Nanobody design against a DUF3572 family protein

Target, a DUF3572 family protein or possibly one domain of it: MQQDQAEALAVQALAFIASDPELLPRFLSLTGIEADQIRQAAREPGFLAGVLQFILAHEPTLIRFSEETQTDPALVSRALNALPFGDNRYEQSI

Starting nanobody: DVQLVESGGGLVQPGGSLRLSCAASESISGFFRLAWYRQGPGEQRELVAVIKFLGRTEYADSVKGRFTISRDNAKNMVYLLMSNLRPEDTAVYYCNRDENAPWGQGTQVTVSS

In silico complex, binder last:
């Protein structure tokens, strides 16, 4: 998987989080950012990898993302590994 | 599998200072949250300080103004600078992402005259 494809999937995951009234507050609390800082945060190294780690850390969230976007769950993990600072060992429950 | 290894603990007198270090085996740049916890004798583990993705910090009331958390993403390090230490700060200190991630061995801090 190429890095630009992985970045596109991570942006799609961010949009998925932003559209969910339960996920967005948890995401903002976890990152410590305000909603108006998301653009700034997205420019920082590791942010997109962190977005995919957020999705991967909670299996029900991963399944919902995969179903809504028609994305193989295994593709999400491969995308993380293709991103700068991707670490597929992070297993955090939200 | 990211490992976080705590160090820098020791014996210190009341009013003294100590800097704890947490070394990560892999990059921490993508970590949204990093924190220090402590567990005193006969106590439950408690959150001490948090540092978030853009550097925002939060502290337990018992340590505000005395402790400073920082992170160095380039070196994969998290620090806890402790000053004006008190006997009640005696504990094993742990570095972790959250309560659900694996715990390290911690580093002992003992504040005693």
């Amino acid at each position: 998987m190429q890095q630009d494809q992985a970045e596109a999937l991570a942006v799609q995951a961010l949009a998925f989080i932003a559209s969910d009234p339960e996920l967005l507050p948890r995401f903002l609390s976890l990152t410590g950012i305000e909603a108006d800082q998301i653009r700034q945060a997205a420019r920082e190294p590791g942010f997109l990898a962190g977005v995919l780690q957020f999705i991967l850390a909670h299996e029900p969230t991963l399944i919902r993302f995969s179903e809504e976007t028609q994305t193989d769950p295994a593709l999400v993990s491969r995308a993380l590994n293709a991103l700068p600072f991707g670490d597929n060992r992070y297993e955090q429950s939200i | 599998d990211v490992q976080l290894v705590e160090s820098g603990g020791g014996l210190v007198q009341p009013g003294g200072s100590l800097r704890l270090s947490c070394a990560a085996s892999e990059s921490i740049s993508g970590f949204f949250r990093l924190a220090w916890y402590r567990q005193g004798p006969g106590e439950q583990r408690e959150l001490v300080a948090v540092i978030k993705f853009l550097g925002r910090t939060e502290y337990a009331d018992s340590v505000k103004g005395r402790f400073t958390i920082s992170r160095d993403n380039a070196k994969n390090m998290v620090y806890l600078l402790m000053s004006n230490l008190r006997p009640e700060d005696t504990a094993v200190y742990y570095c972790n992402r959250d309560e659900n991630a694996p715990w390290g061995q911690g580093t002992q801090v003992t504040v005693s005259s």

The site comprised target helix residues F27, S29, L30, T31, F47, A49, G50, V51 and Q53, and loop residues G32, I33, E44 to G46, F85 to D87 and R89. The starting binder met it through CDR1 and CDR2. Numbering is sequential along each chain, not by an antibody scheme, and every replacement was in the binder. All structures and binding outcomes here were predicted by computer, not measured.

Round 1. With G30→Y and R97→Y on the binder, predicted affinity fell far below that of the starting design, which remained the working design. Binder G30 had grazed target G46, G50 and Q53, while R97 had no stable contact. The variant could not be placed reliably. A tyrosine ring may have been too bulky so near the target's backbone.

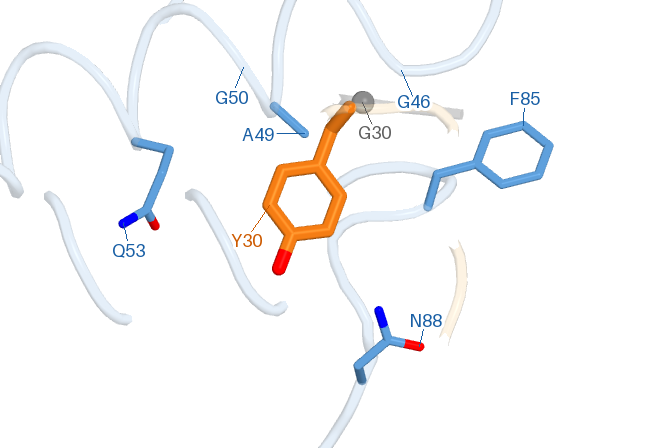
G30→Y beside target G46, G50, Q53 and F85, with the old residue gray, the new side chain orange and target residues blue. Throughout, dashed lines are the polar contacts of just the one model drawn; a bond that most other predictions lack is treated as absent in the text.

Round 2. S29→K and L54→E versus the working design: a large predicted advantage to the working design. Binder S29 had rested on target F85, and L54 on target I33 and Q37. Both replacements put charge beside hydrophobic groups, a possible reason why no dependable binding mode emerged.

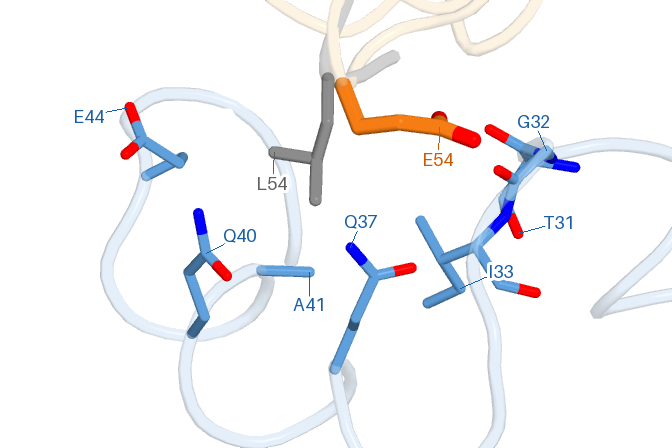
L54→E near target I33 and Q37, with the variant laid onto the earlier pose.

Round 3. What E26→H and F53→M produced was much weaker predicted binding. Binder E26 had sat near the like-charged target D87. Binder F53 had lain against target A41, E44, G46 and F47, with a backbone hydrogen bond to T31. The variant's position was uncertain; losing the flat ring may have outweighed any relief of charge repulsion.

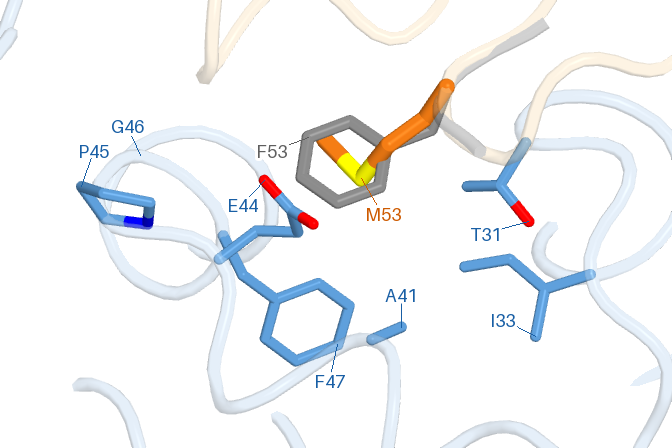
F53→M among target T31, A41, E44, G46 and F47.

Round 4. When the binder carried K52→R and R56→G, its predicted affinity fell. Like the lysine, R52 hydrogen-bonded to the backbone of target S29, and it added a bond to that of L30. However, glycine gave up binder R56's contact with target G32, and binder F53 lost its backbone bond to target T31. Those losses probably exceeded the gain.

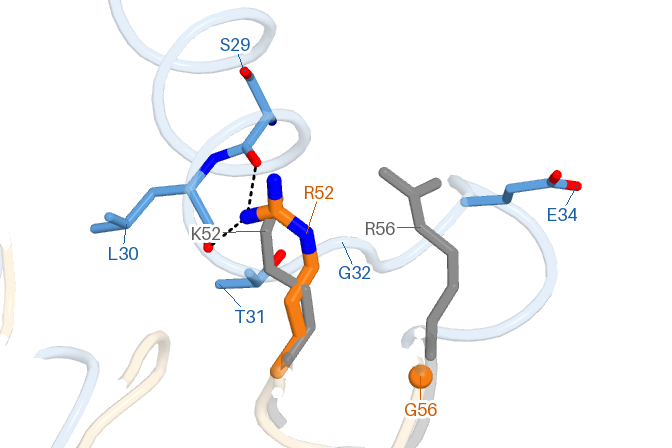
K52→R and R56→G beside target S29, L30, T31 and G32.

Round 5. With S29→Y and G30→N, predicted affinity rose far above the working design's, and both were carried forward. Binder Y29 kept the contact with target F85 and also reached P45, both rings that suit an aromatic partner. Where glycine had only grazed the surface, binder N30 settled against target G46 and A49 and hydrogen-bonded to Q53 and the F85 backbone. Either or both could explain the gain, which came although binder F53 and L54 lost touch with target A41 and Q37, respectively.

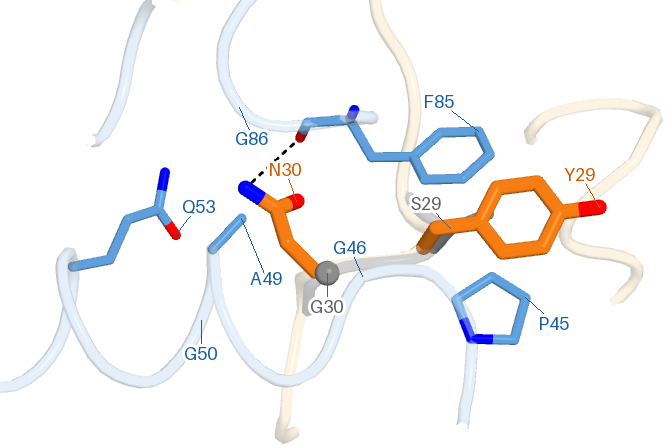
S29→Y and G30→N against target P45, G46, A49, Q53 and F85.

Round 6. Y29→V and L54→T versus the working design: the prediction strongly favored the working design. Binder V29 still touched target P45 and F85, and T54 kept target I33 while adding G32 and a backbone bond to T31. But the binder shifted, and its N30 lost the bond to target Q53 and its F53 the contact with target G46. Valine may have supported the loop less well than a broad ring.

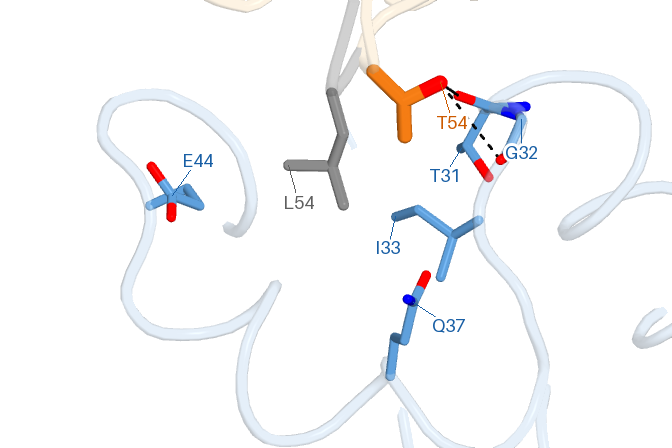
L54→T beside target T31, G32 and I33.

Round 7. S27→G and L54→I produced far weaker predicted binding. Binder S27 had brushed target F85 and N88, and L54 had leaned on target I33; neither new residue held a contact. The binder moved, its N30 gaining a hydrogen bond to target N88 and its R97 losing one to target Q53. Glycine's flexibility or isoleucine's branching near the backbone may have unsettled the loops.

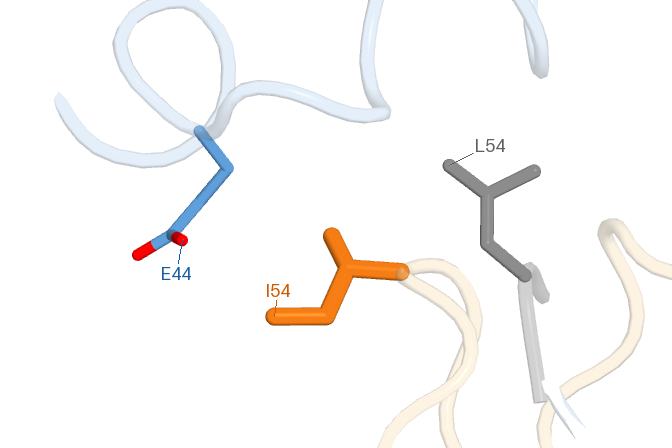
L54→I near target E44, with the old binder laid onto the new pose.

Round 8. Given S27→G and R33→L, the binder's predicted affinity dropped sharply. Binder L33 touched target L30 just as the arginine had. Binder G27 again made no contact, and R97 again lost its bond to target Q53. The repetition cast suspicion on the glycine, though it was never tested alone.

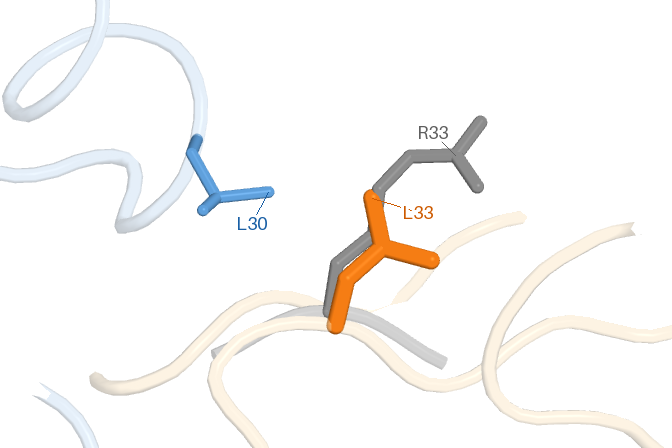
R33→L against target L30.

Round 9. With N30→H and F32→Q, predicted affinity was far lower than the working design's, and the complex was too uncertain to read. Binder F32 had nestled among target F27, L30, T31, F47, G50 and V51. A polar amide would be a poor match for that largely hydrophobic patch, and histidine may not have fitted where binder N30 made its hydrogen bonds.

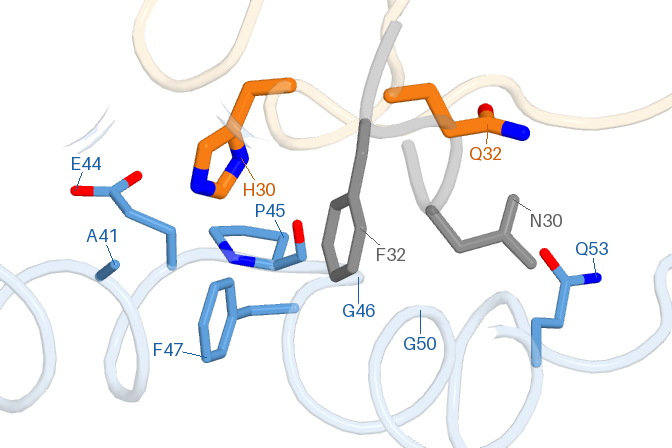
N30→H and F32→Q near target G46, F47, G50 and Q53, with the variant laid onto the earlier pose.

Round 10. K52→W and L54→V versus the working design: the working design led by a wide predicted margin. Binder K52 had run along target T31 and G32 to bond with the S29 backbone, and binder L54 had touched target I33. No reliable placement was found. Rigid, bulky tryptophan probably could not follow the lysine's path, and the shorter valine may also have contributed.

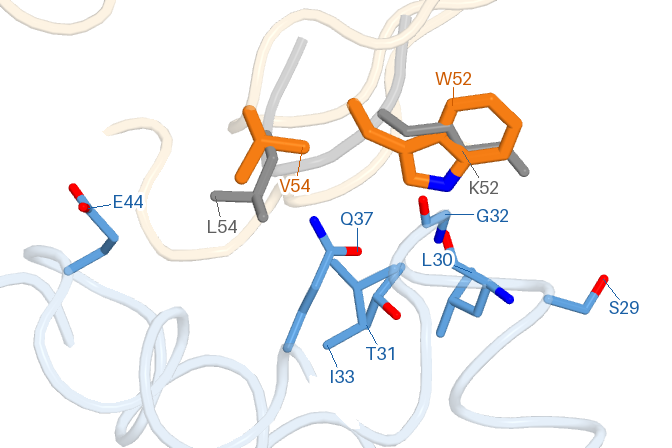
K52→W and L54→V near target S29, T31, G32 and I33, with the variant laid onto the earlier pose.

Round 11. What Y29→S and K52→R produced was weaker predicted binding. Binder S29 kept target F85 but no longer reached P45. Binder R52 again added a bond to the target L30 backbone, and binder F53 and L54 picked up target A41. A decline despite these additions suggested that the tyrosine ring mattered.

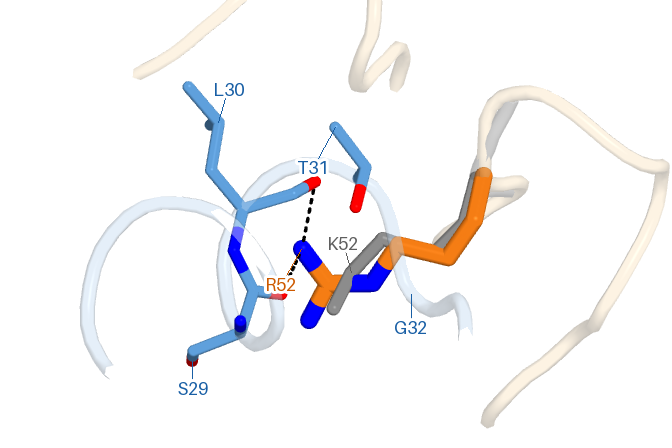
K52→R beside target S29, L30, T31 and G32.

Round 12. When the binder carried N30→I and F53→Q, its predicted affinity fell steeply and its position became uncertain. Isoleucine's side chain could not make hydrogen bonds as binder N30 had to target Q53 and the F85 backbone. Glutamine lacked the ring that binder F53 had laid against target E44, G46 and F47. Either loss might have been enough.

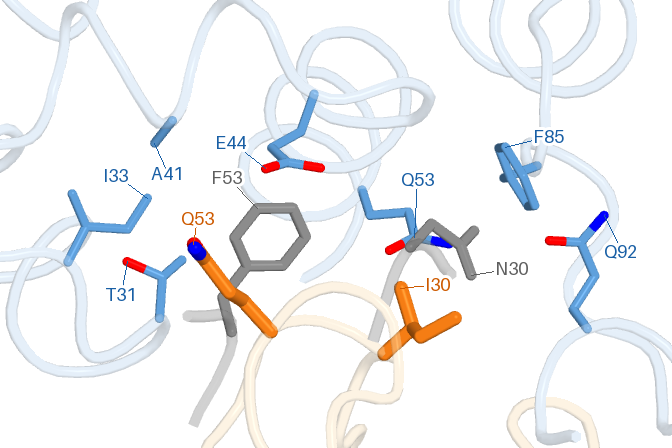
N30→I and F53→Q near target T31, E44, Q53 and F85.

Round 13. With F31→I and K52→R, predicted affinity increased over the working design's, and both were kept. Binder position 31 had no stable target contact before or after. The branched, hydrogen-donating tip of binder R52 bonded to the backbones of target S29 and L30, as it had in the less successful rounds 4 and 11. Meanwhile binder N30 and R97 lost their bonds to target Q53, and binder F32 lost target V51. The contacts did not fully explain the gain; isoleucine may have acted through loop shape.

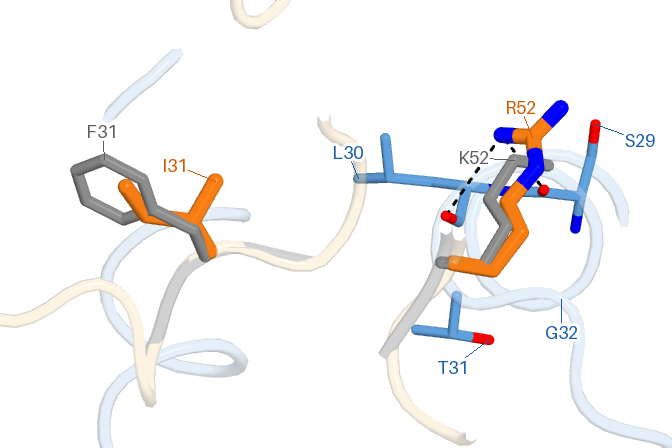
F31→I and K52→R, shown with target S29, L30, T31 and G32.

Round 14. Y29→Q and F53→R versus the working design: a large predicted advantage to the working design. Binder Y29 had covered target P45 and F85, and binder F53 had met target T31, E44, G46 and F47. With both rings exchanged for flexible polar chains, no trustworthy arrangement emerged. Any attraction between the arginine and target E44 apparently did not compensate.

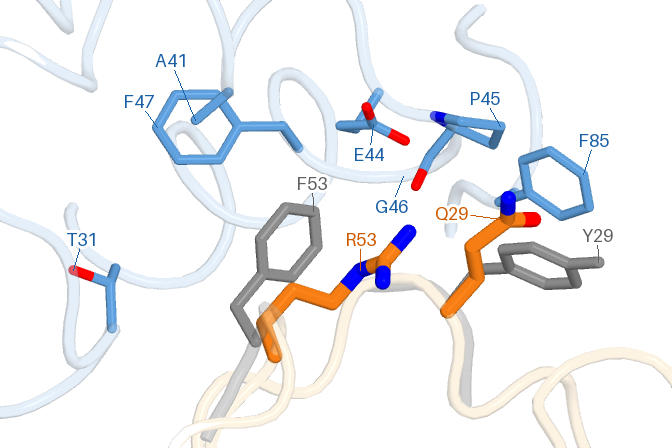
Y29→Q and F53→R near target E44, P45, F47 and F85, with the variant laid onto the earlier pose.

Round 15. Y29→S and N30→G, which undid round 5, produced weaker predicted binding. Binder S29 lost target P45. Binder G30 gave up target A49 and the bond to the F85 backbone, only skimming G46, G50 and Q53. Binder F53 regained target A41, but the result supported the value of the tyrosine and asparagine as a pair.

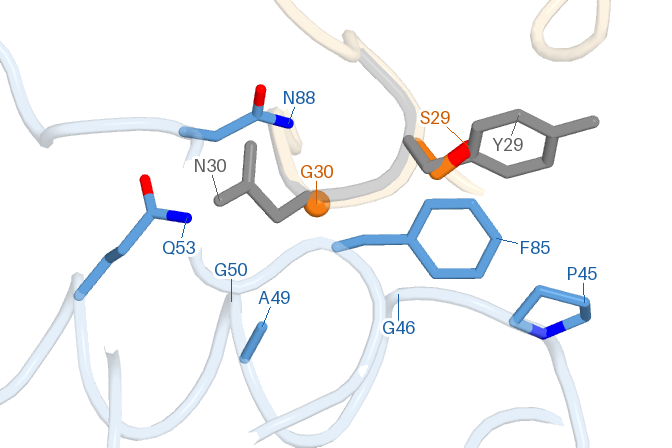
Y29→S and N30→G beside target P45, G46, A49 and F85.

Round 16. Given L54→S and R56→K, the binder's predicted affinity rose, and this became the working design. Leucine had simply touched target I33; binder S54 kept that contact, added G32 and hydrogen-bonded to the backbones of T31 and G32. Binder K56 lay against target G32, without the bond to its backbone or the salt bridge to target E34 that R56 had by then formed. Binder F32 regained target V51 and binder R52 moved against target S29, while binder F53 lost target G46. A small polar residue plausibly let CDR2 sit closer to the exposed backbone, though neither replacement was tested alone.

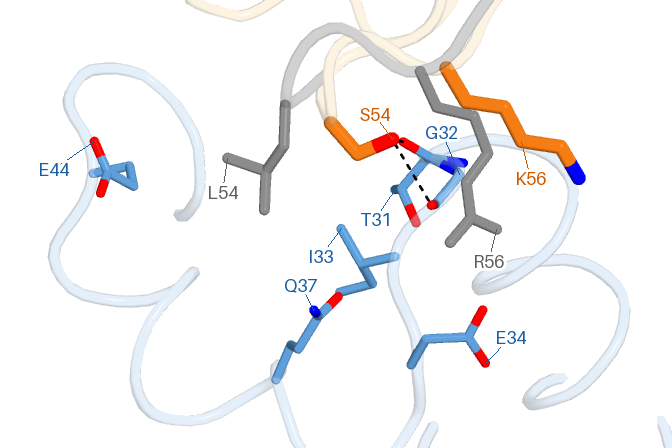
L54→S and R56→K beside target T31, G32, I33 and E34.

Round 17. With F32→I and S54→N, predicted affinity fell far short of the working design's, and the binder could not be positioned with confidence. Isoleucine is hydrophobic but may have been too small to span the patch around target F27, L30 and F47. Asparagine may also have been too large for binder S54's close approach to target T31 and G32.

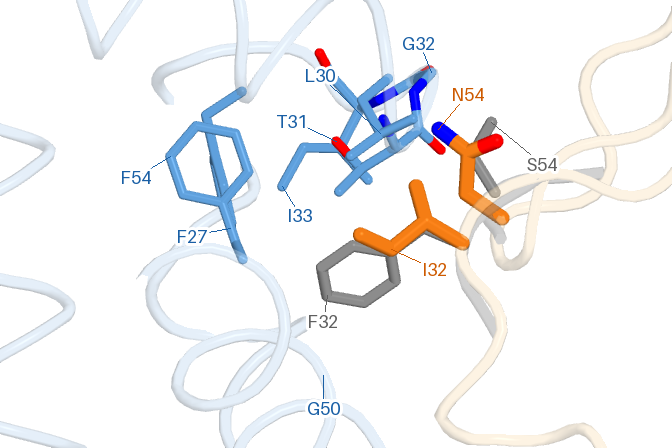
F32→I and S54→N near target F27, L30, T31 and G32, with the variant laid onto the earlier pose.

Round 18. N30→S and R52→H versus the working design: roughly a tie in predicted binding, so neither was adopted. Binder S30 preserved the contacts with target G46, A49 and the F85 backbone, and added a bond to Q53. Binder H52 kept the bonds to the target S29 and L30 backbones, though it no longer lay against S29. Both positions seemed to accept another suitable hydrogen-bond donor.

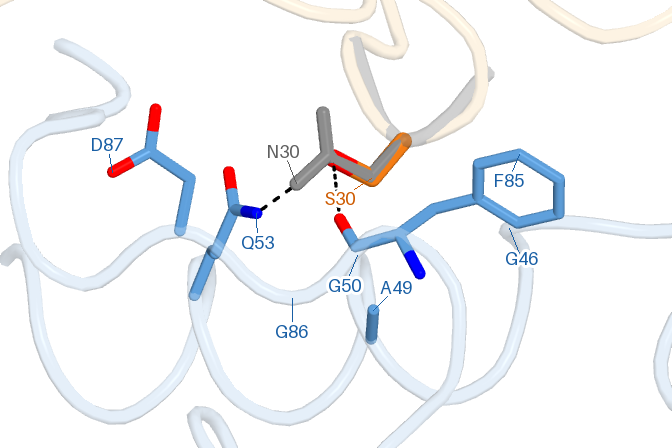
N30→S among target G46, A49, Q53 and F85.

Round 19. What Y29→T and F32→T produced was much weaker predicted binding, with no dependable model of the complex. Small, polar threonine was probably unable to replace either binder Y29's ring over target P45 and F85 or binder F32's in the hydrophobic patch.

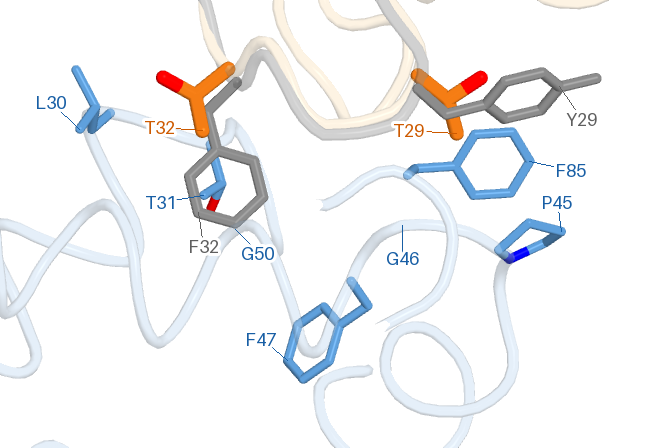
Y29→T and F32→T near target L30, P45, F47 and F85.

The best design overall came from round 16 and carried S29→Y, G30→N, F31→I, K52→R, L54→S and R56→K. Its interface was modelled with confidence, and its predicted binding was far better than the start's.

Final nanobody: DVQLVESGGGLVQPGGSLRLSCAASESIYNIFRLAWYRQGPGEQRELVAVIRFSGKTEYADSVKGRFTISRDNAKNMVYLLMSNLRPEDTAVYYCNRDENAPWGQGTQVTVSS

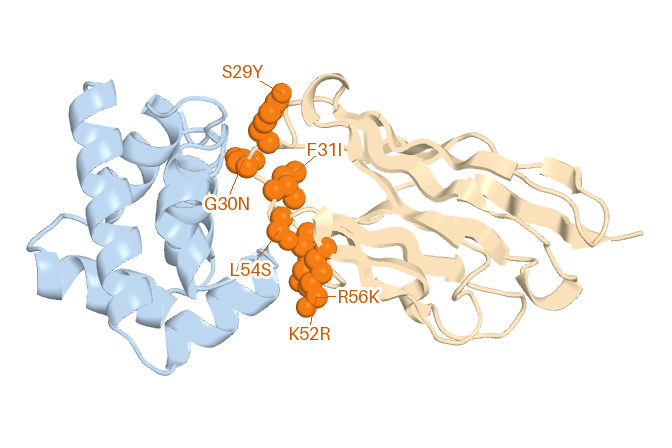
The final complex, with the target pale blue, the binder pale orange and side chains that differ from the start as orange spheres.

The predictions favored aromatic rings at three binder positions: F32 in the patch formed by target F27, L30, F47 and V51, F53 against target T31, E44 and F47, and Y29 over target P45 and F85. Every variant that replaced F32 or F53 fared far worse, although each also carried a second replacement.

Around those rings, the predictions favored hydrogen bonds to the target's backbone. Binder position 30 suited asparagine or serine, reaching target F85. Position 52 suited arginine, or apparently histidine, reaching target S29 and L30. Position 54 did best as serine against target T31 and G32, alongside lysine at binder 56; threonine there, paired with binder V29, was not enough. Side-chain bonds to target Q53 and E34 appeared dispensable.

On the same paired evidence, the binder changes to avoid were loss of the rings, bulky residues at 30, tryptophan at 52, glutamate or larger polar residues at 54, and glycine at 27 or 56.